# Mutations in an antibody Fv directed at a bacterial nucleotidyl transferase domain protein

The target is a bacterial polymerase nucleotidyl transferase domain-containing protein, and the binder is an antibody Fv.

Target sequence: MSIADIKNKLRPLFEAYGIIYAGVFGSVSRGEDLPDSDVDILVRLGKPMGMFSYMRLVHAIEDLLGRRVDMVTEKGLSKFVRPYVMPELKTIYERVMDVPILKTHLIKLNKISLTTK

Starting design: VH: EVQLQESGPSLVKPSQTLSLTCSVTGDSIIIFFVSWIRKFPGNKLEYMGYIDFDGRTQYHPSLKSRISITRDTSKNQYYLQLNSVTTEDTATYYCASILLDVWGAGTTVTVSS VL: DIVLTQSPATLSVTPGDSVSLSCRASQSIDDYLHWYQQKSHESPRLLIKYASSLVSGIPSRFSGSGSGTDFTLSINSVETEDFGMYFCQQVYTDVPTFGGGTKLEIK

Modelled complex:
């Protein structure tokens, strides 16, 4: 299973749950996974999430990937384990703000032309 | 693997505070939510509440006025306090990580004069 | 508050029998229902999540069905290790609640 496949499958789900960052680590990140390997995912939550919303998100990810998922928050990651996770983390989702559209609206309101991007 | 184990007194007098400790051991990336559940005589289960990775709690409404769930992340320990106990609080108490389906062995607490 | 009513309270069977255990919710909970097994002197074990999803490592003789208010746990050809208590749990609200349990015992 490729990182690109994971990105494409999970993007709508992360958007729906308000996730601001997600990355893969472990055997999948290193390209060493077997078909039945767990998928290790680190997330940063945009808002506090109750236990059952968190469990539903994990379940939904498992359904989409067809594999077991170990999901951990960045804040919940053990200080002992962090030095081994962070170097191999591969981003699969990061919330993007559309700054060019906002700039264009502000410039039009002030009657200024934007000629280069 | 992750293991949870409850500890505390087996006998508490009415009107006192019941205090239990859940110790977490084993190789684990994290335990996000630690829950307390109790089993009454007669095999009825009650979900008492949980604490999350940020220290936020949710409690069963019937217990909210007298329950407290706390933690010490440096010791990997989670605590239950139940104030003003009565004989109706006699039960086997479990700590659990529901997400991982990992439960402690349980500790039986009798509330009696 | 969501009440889960389990029936029967006790079910006496011979190994090899197939059985169904019922859980009824006081209001619709969609498919947000879990099933647990608890044997004597053991902690509860999750069997089925979300009404019908069999947990990894649980024997395929266990299955779950239902949605809304009516849920069923089925055991096809009961084995001797299956005797014990069975609990349903709603996970629809922020604080889950359990049913009263069904005791599965040898006839």
């Amino acid at each position: 299973m490729s990182i690109a496949d994971i990105k494409n499958k999970l993007r709508p789900l992360f958007e729906a749950y308000g996730i601001i960052y997600a990355g893969v680590f472990g055997s999948v990140s290193r390209g060493e996974d077997l078909p039945d390997s767990d998928v290790d995912i680190l997330v940063r939550l945009g808002k506090p999430m109750g236990m059952f919303s968190y469990m539903r998100l994990v379940h939904a990810i498992e359904d989409l990937l067809g594999r077991r998922v170990d999901m951990v928050t960045e804040k919940g990651l053990s200080k002992f384990v962090r030095p081994y996770v962070m170097p191999e983390l591969k981003t699969i989702y990061e919330r993007v703000m559309d700054v060019p559209i906002l700039k264009t609206h502000l410039i039009k309101l002030n009657k200024i032309s934007l000629t280069t991007k | 693997e992750v293991q949870l184990q409850e500890s505390g007194p087996s006998l508490v007098k009415p009107s006192q505070t019941l205090s239990l400790t859940c110790s977490v051991t084993g190789d684990s990336i994290i335990i996000f939510f630690v829950s307390w559940i109790r089993k009454f005589p007669g095999n009825k289960l009650e979900y008492m509440g949980y604490i999350d990775f940020d220290g936020r709690t949710q409690y069963h409404p019937s217990l909210k006025s007298r329950i407290s769930i706390t933690r010490d992340t440096s010791k990997n320990q989670y605590y239950l306090q139940l104030n003003s106990v009565t004989t109706e609080d006699t039960a086997t108490y479990y700590c659990a990580s529901i997400l991982l389906d990992v439960w402690g062995a349980g500790t039986t607490v009798t509330v009696s004069s | 508050d969501i009440v889960l009513t389990q029936s029967p309270a006790t079910l006496s069977v011979t190994p090899g029998d197939s059985v169904s255990l019922s859980c009824r919710a006081s209001q619709s909970i969609d498919d947000y229902l879990h099933w647990y097994q608890q044997k004597s002197h053991e902690s509860p074990r999750l069997l089925i999540k979300y009404a019908s999803s069999l947990v990894s490592g649980i024997p395929s003789r266990f299955s779950g069905s239902g949605s809304g208010t009516d849920f069923t746990l089925s055991i096809n050809s009961v084995e001797t290790e299956d005797f014990g208590m069975y609990f349903c749990q709603q996970v629809y609200t922020d604080v889950p609640t359990f049913g009263g349990g069904t005791k599965l015992e040898i006839k």

Numbering is sequential along each chain, and antibody residues are marked heavy or light. Every structure and binding outcome described here is computed, not measured.

The site centres on a target helix that presents nonpolar and aromatic M51, F52, Y54 and M55, followed by polar R56, H59 and E62. A strand carrying target D70, V72 and T73 also contributes. In the starting design, which is the first baseline, heavy F33, Y47, Y50, I98 and L99 gather around target M51, Y54 and M55. Light Y32 meets target R56, light Y50 meets target H59, and light K49 pairs with target E62.

## 1. Heavy I29T and light K49Y

Heavy I29T with light K49Y is predicted to weaken binding. In the baseline, heavy I29 rests against target F25 and light K49 forms a salt bridge with target E62, whereas the mutant cannot be placed reliably. Either the reduced nonpolar surface or the missing charge could be responsible, and neither mutation is kept.

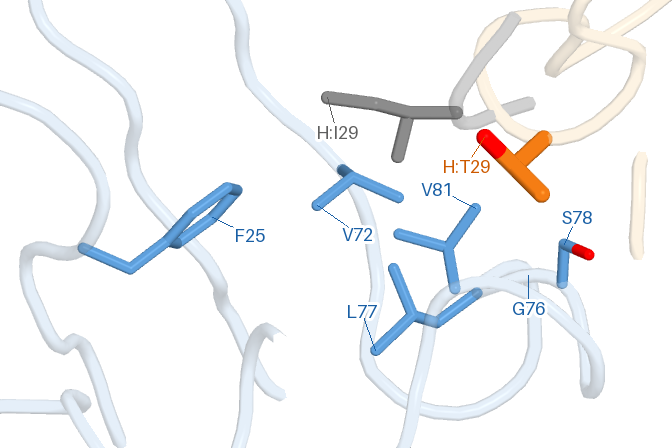
Heavy I29T is overlaid on the baseline pose, with the old side chain gray, the new one orange, and target residues including F25 and V81 blue. Here and below, any dashes link polar atoms that lie close in one sampled model; the text follows the consensus of the predictions, so the two can differ.

## 2. Light Y92K

Light Y92K is predicted to be tolerated, with no clear gain. The CDR-L3 tyrosine has no stable target contact and the lysine only grazes target F52, suggesting a peripheral side chain. The baseline is unchanged.

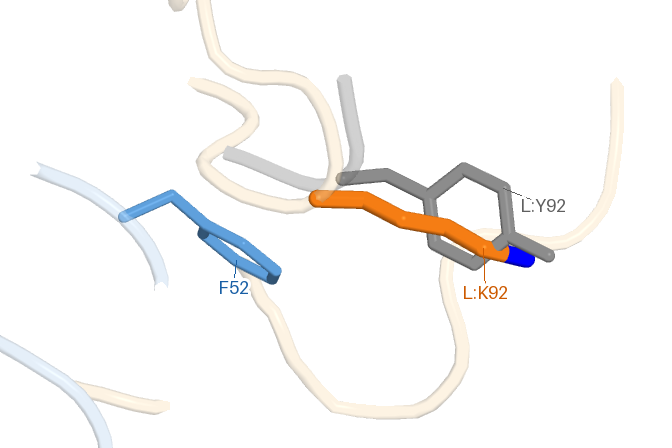
Light Y92K is shown beside target F52.

## 3. Light H34D

Light H34D is inferior by the score and is dropped. The CDR-L1 histidine lightly touches target M55, and the mutant has no dependable binding pose. A carboxylate may be costly to bury beside this nonpolar residue.

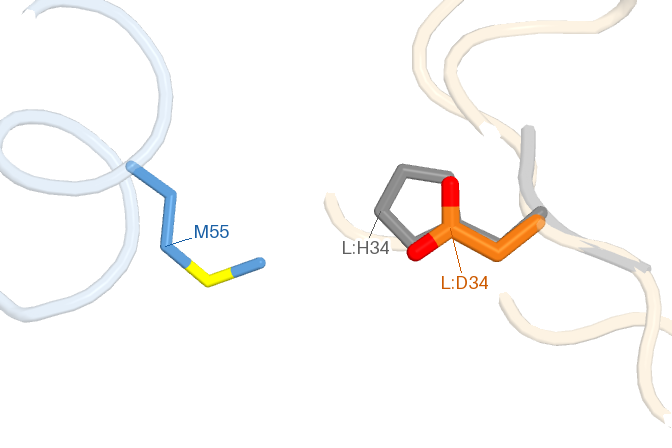
Light H34D is shown with target M55.

## 4. Light D94E

Light D94E is predicted to strengthen binding and becomes the baseline. The CDR-L3 aspartate scarcely reaches target F52. Glutamate lies against target G50 and F52 and hydrogen-bonds to the backbone of target M51, F52 and S53. Its extra methylene plausibly brings the carboxylate to the start of the helix, where free backbone amides favor a negative charge. Heavy Y47 also gains contact with target F52, and the backbones of light V91 and Y92 bond to target R56.

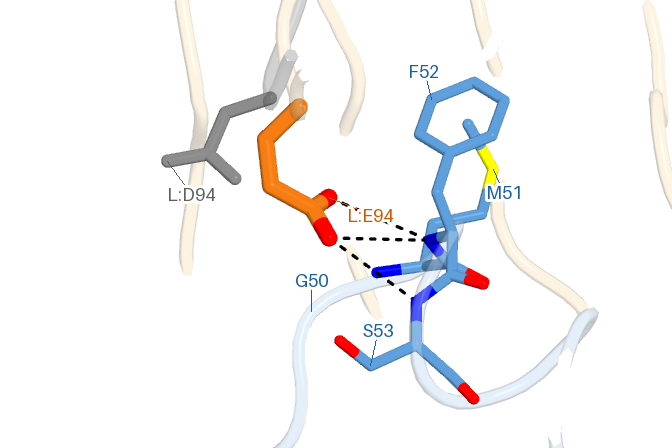
Light D94E is shown with target G50, M51, F52 and S53.

## 5. Heavy F32R

Heavy F32R is predicted to be damaging, so the baseline stands. This CDR-H1 phenylalanine touches target Y54 and T73 in the starting design, but has no persistent contact in the current baseline, and neither does the arginine. Heavy F53 gains contact with target Y54, while heavy F33, Y47 and I98 lose target G50, M51 and M55, respectively. The cost therefore appears to be indirect.

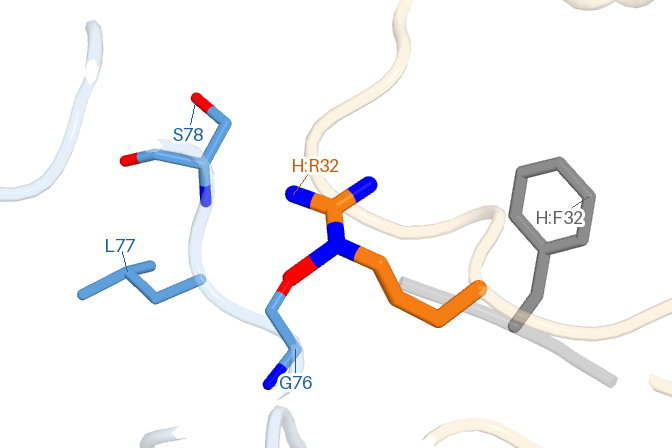
Heavy F32R is shown with target G76, L77 and S78.

## 6. Light V91S/Y92K

Light V91S/Y92K is predicted to weaken binding greatly and is rejected. In the baseline, light V91 sits against target F52, and both positions bond through their backbones to target R56. No reliable pose emerges for the mutant. Since Y92K alone is tolerated in the starting design, suspicion falls on the loss of valine's nonpolar contact, although V91S is not tested alone.

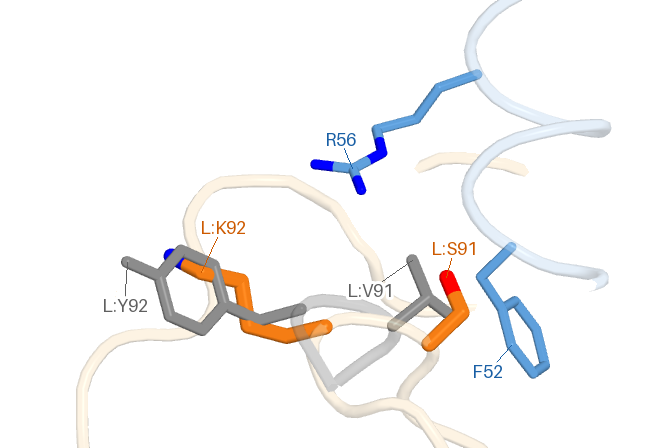
Light V91S/Y92K is shown with target F52 and R56.

## 7. Heavy F32R/F53P

Heavy F32R/F53P is far superior by the score and becomes the baseline. Heavy R32 forms a salt bridge with target D70, where the phenylalanine has no lasting contact. In CDR-H2, the packing of heavy F53 against target T73 gives way to glancing proline contacts with target T73, K75 and G76.

Elsewhere, heavy D54 meets target K75, light D31 pairs with target R56, and light K49 reaches target H59. Heavy F33 loses target G50, and the backbone bonds from light V91 and Y92 disappear. Because F32R alone is predicted to be damaging, the smaller, more rigid proline may let the arginine reach its partner. The effect of F53P alone is unknown.

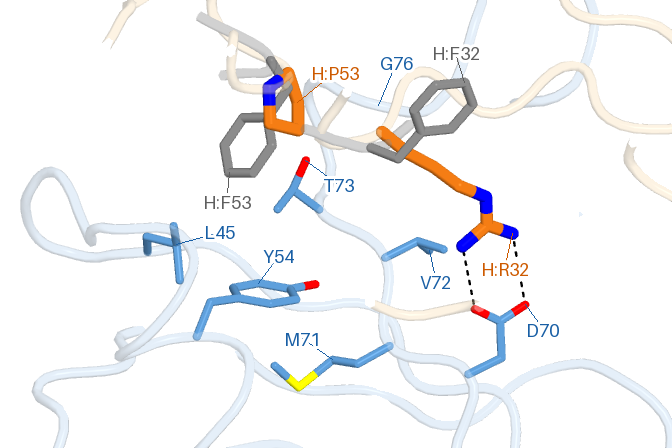
Heavy F32R/F53P is shown with target residues including Y54, D70, T73 and G76.

## 8. Heavy F33Y and light Y50V/S56G

Combining heavy F33Y with light Y50V/S56G is predicted to be severely damaging, and the mutant is discarded. Heavy Y33 retains target M51 and Y54 and adds a hydrogen bond to the target M49 backbone. Light V50 keeps target H59 but loses the tyrosine's packing against target R56 and its bond to that residue's backbone. Light position 56 skims target R68 in both designs. Heavy I98 also loses target M51, and light D31 loses its salt bridge. Reduced contact around target R56 is a plausible cause, but no mutation is isolated.

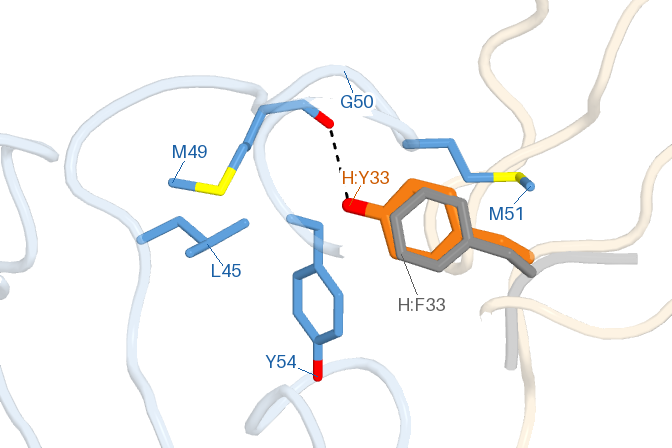
Heavy F33Y is shown with target residues including M49, M51 and Y54.

## 9. Heavy L99N/L100P and light Y32H

Heavy L99N/L100P with light Y32H is predicted to be tolerated but does not displace the baseline. In CDR-H3, heavy L99 covers target M51, Y54 and M55, whereas asparagine contacts target V58 and hydrogen-bonds to the backbone of target V69 and M71. Heavy position 100 stays unengaged, and light H32 keeps the contact with target R56. Light S56 gains target R68, light K49 loses target H59, and light E94 loses target G50 and its bond to target M51. The new polar bonds may roughly offset these losses.

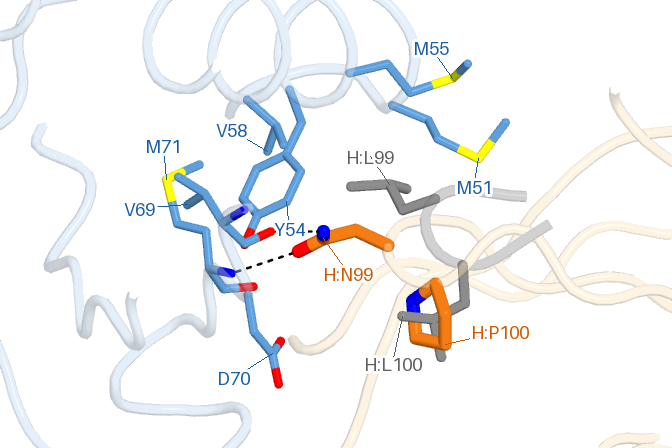
Heavy L99N/L100P is shown with target residues including M55, V58, V69 and M71.

## 10. Heavy F33L/D54L/I98T

Heavy F33L/D54L/I98T is far inferior by the score and is not retained. In the baseline, heavy F33 contacts target M51 and Y54, heavy D54 contacts target K75, and heavy I98 contacts target M51 and M55. The mutant's placement is uncertain. Thinner nonpolar cover over the methionines and loss of an acid near the lysine could both contribute.

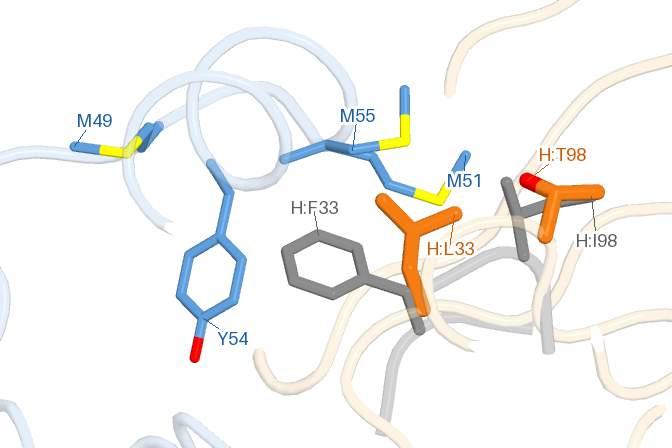
Heavy F33L/I98T is overlaid on the baseline pose with target M49, M51, Y54 and M55.

## 11. Heavy I30T and light V91S

Heavy I30T with light V91S is predicted to weaken binding sharply, leaving the baseline in place. Heavy I30 lies against target V72 and light V91 against target F52, and the mutant yields no trustworthy pose. Both mutations put a hydroxyl at a nonpolar contact. The outcome echoes mutant 6, which shares V91S, but I30T may add to the cost.

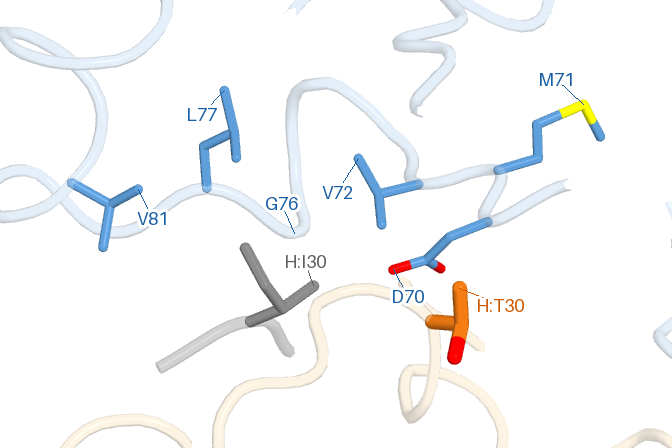
Heavy I30T is overlaid on the baseline pose near target V72, L77 and V81.

## 12. Light Y92K

On the current baseline, light Y92K is again predicted to be tolerated and is not adopted. The tyrosine has no consistent contact, and the lysine only brushes target R56. That arginine gains a bond to the light V91 backbone and loses its salt bridge with light D31, possibly an even exchange.

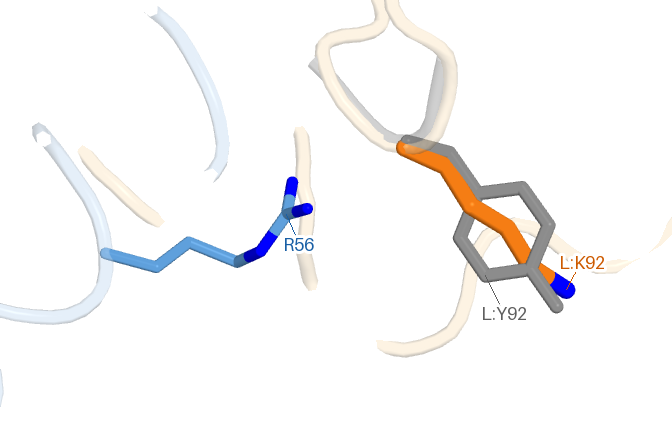
Light Y92K is shown beside target R56.

## 13. Heavy D101N and light D30N/Y32H

Heavy D101N with light D30N/Y32H is predicted to be advantageous and becomes the baseline. Neither heavy position 101 nor light position 30 holds a target contact before or after, and light H32 rests on target R56 as the tyrosine does. Light D31 loses its salt bridge to target R56, and light K49 loses target H59. The contacts do not explain the gain, and no single mutation can be credited.

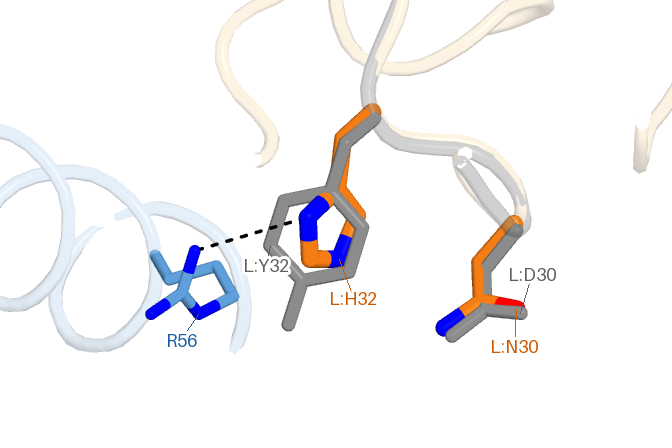
Light D30N/Y32H is shown with target R56.

## 14. Heavy I98S/L99D and light H32F

Heavy I98S/L99D with light H32F is predicted to be highly damaging and is set aside. Heavy I98 packs against target M51, and heavy L99 against target Y54 and M55. Their replacements make only marginal methionine contacts, while light F32 preserves the contact with target R56. Small polar or charged side chains probably suit this hydrophobic patch poorly, although the mutations are not separated.

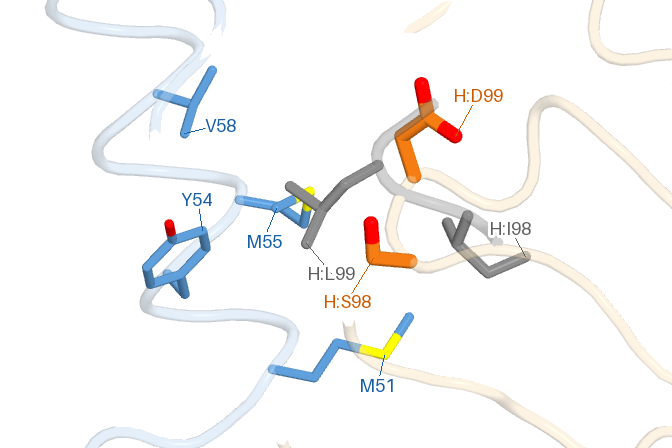
Heavy I98S/L99D is shown with target M51, Y54, M55 and V58.

## 15. Light Y50I

Light Y50I is predicted to weaken binding and is not kept. The CDR-L2 tyrosine spans target R56 and H59 and hydrogen-bonds to the target R56 backbone. Isoleucine retains only target H59, like valine in mutant 8. The position appears to need the ring's reach, its hydroxyl, or both.

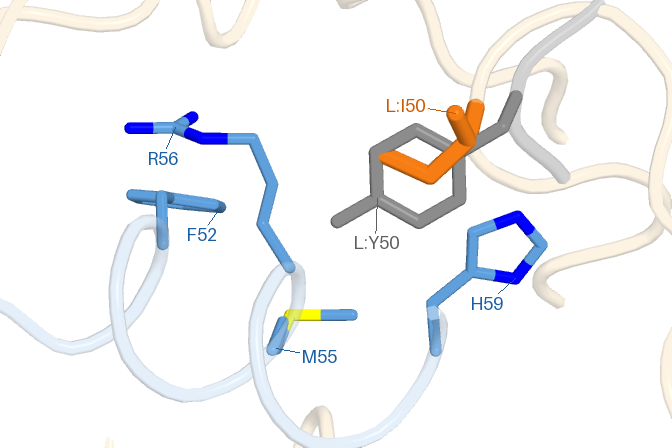
Light Y50I is shown with target F52, M55, R56 and H59.

## Final design and target preferences

The best design is mutant 13, which is far superior to the start by the score and has a confidently predicted interface. It carries heavy F32R/F53P/D101N and light D30N/Y32H/D94E.

Final design: VH: EVQLQESGPSLVKPSQTLSLTCSVTGDSIIIRFVSWIRKFPGNKLEYMGYIDPDGRTQYHPSLKSRISITRDTSKNQYYLQLNSVTTEDTATYYCASILLNVWGAGTTVTVSS VL: DIVLTQSPATLSVTPGDSVSLSCRASQSINDHLHWYQQKSHESPRLLIKYASSLVSGIPSRFSGSGSGTDFTLSINSVETEDFGMYFCQQVYTEVPTFGGGTKLEIK

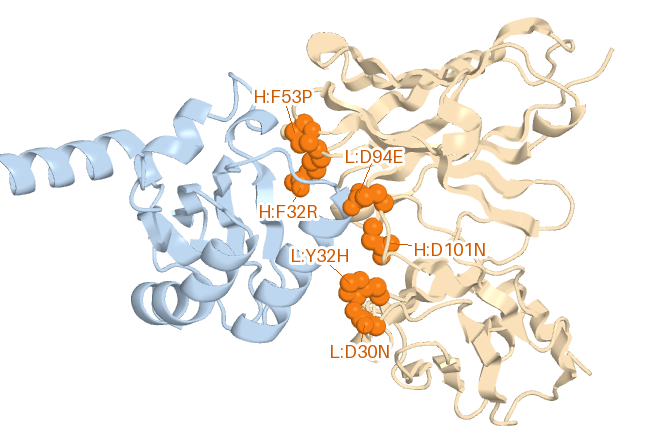
The final complex is shown with the target pale blue, the binder pale orange, and side chains that differ from the start as orange spheres.

The predictions favor a nonpolar and aromatic core. Heavy F33, Y47, Y50, I98 and L99 cover target M51, Y54 and M55, light V91 meets target F52, and heavy I30 meets target V72.

Around that core, they favor polar groups with sufficient reach. Heavy R32 pairs with target D70 when accompanied by heavy P53, light K49 pairs with target E62, and light Y50 engages target R56 and H59. Glutamate is preferred to aspartate at light 94, although the final model retains only its packing against target F52, without the backbone bonds.

The predictions disfavor aspartate at light 34, branched aliphatic residues at light 50, and heavy F32R alone. They also disfavor combinations that make the core smaller and more polar, with a tolerated exception in which heavy N99 gains hydrogen bonds to the target backbone.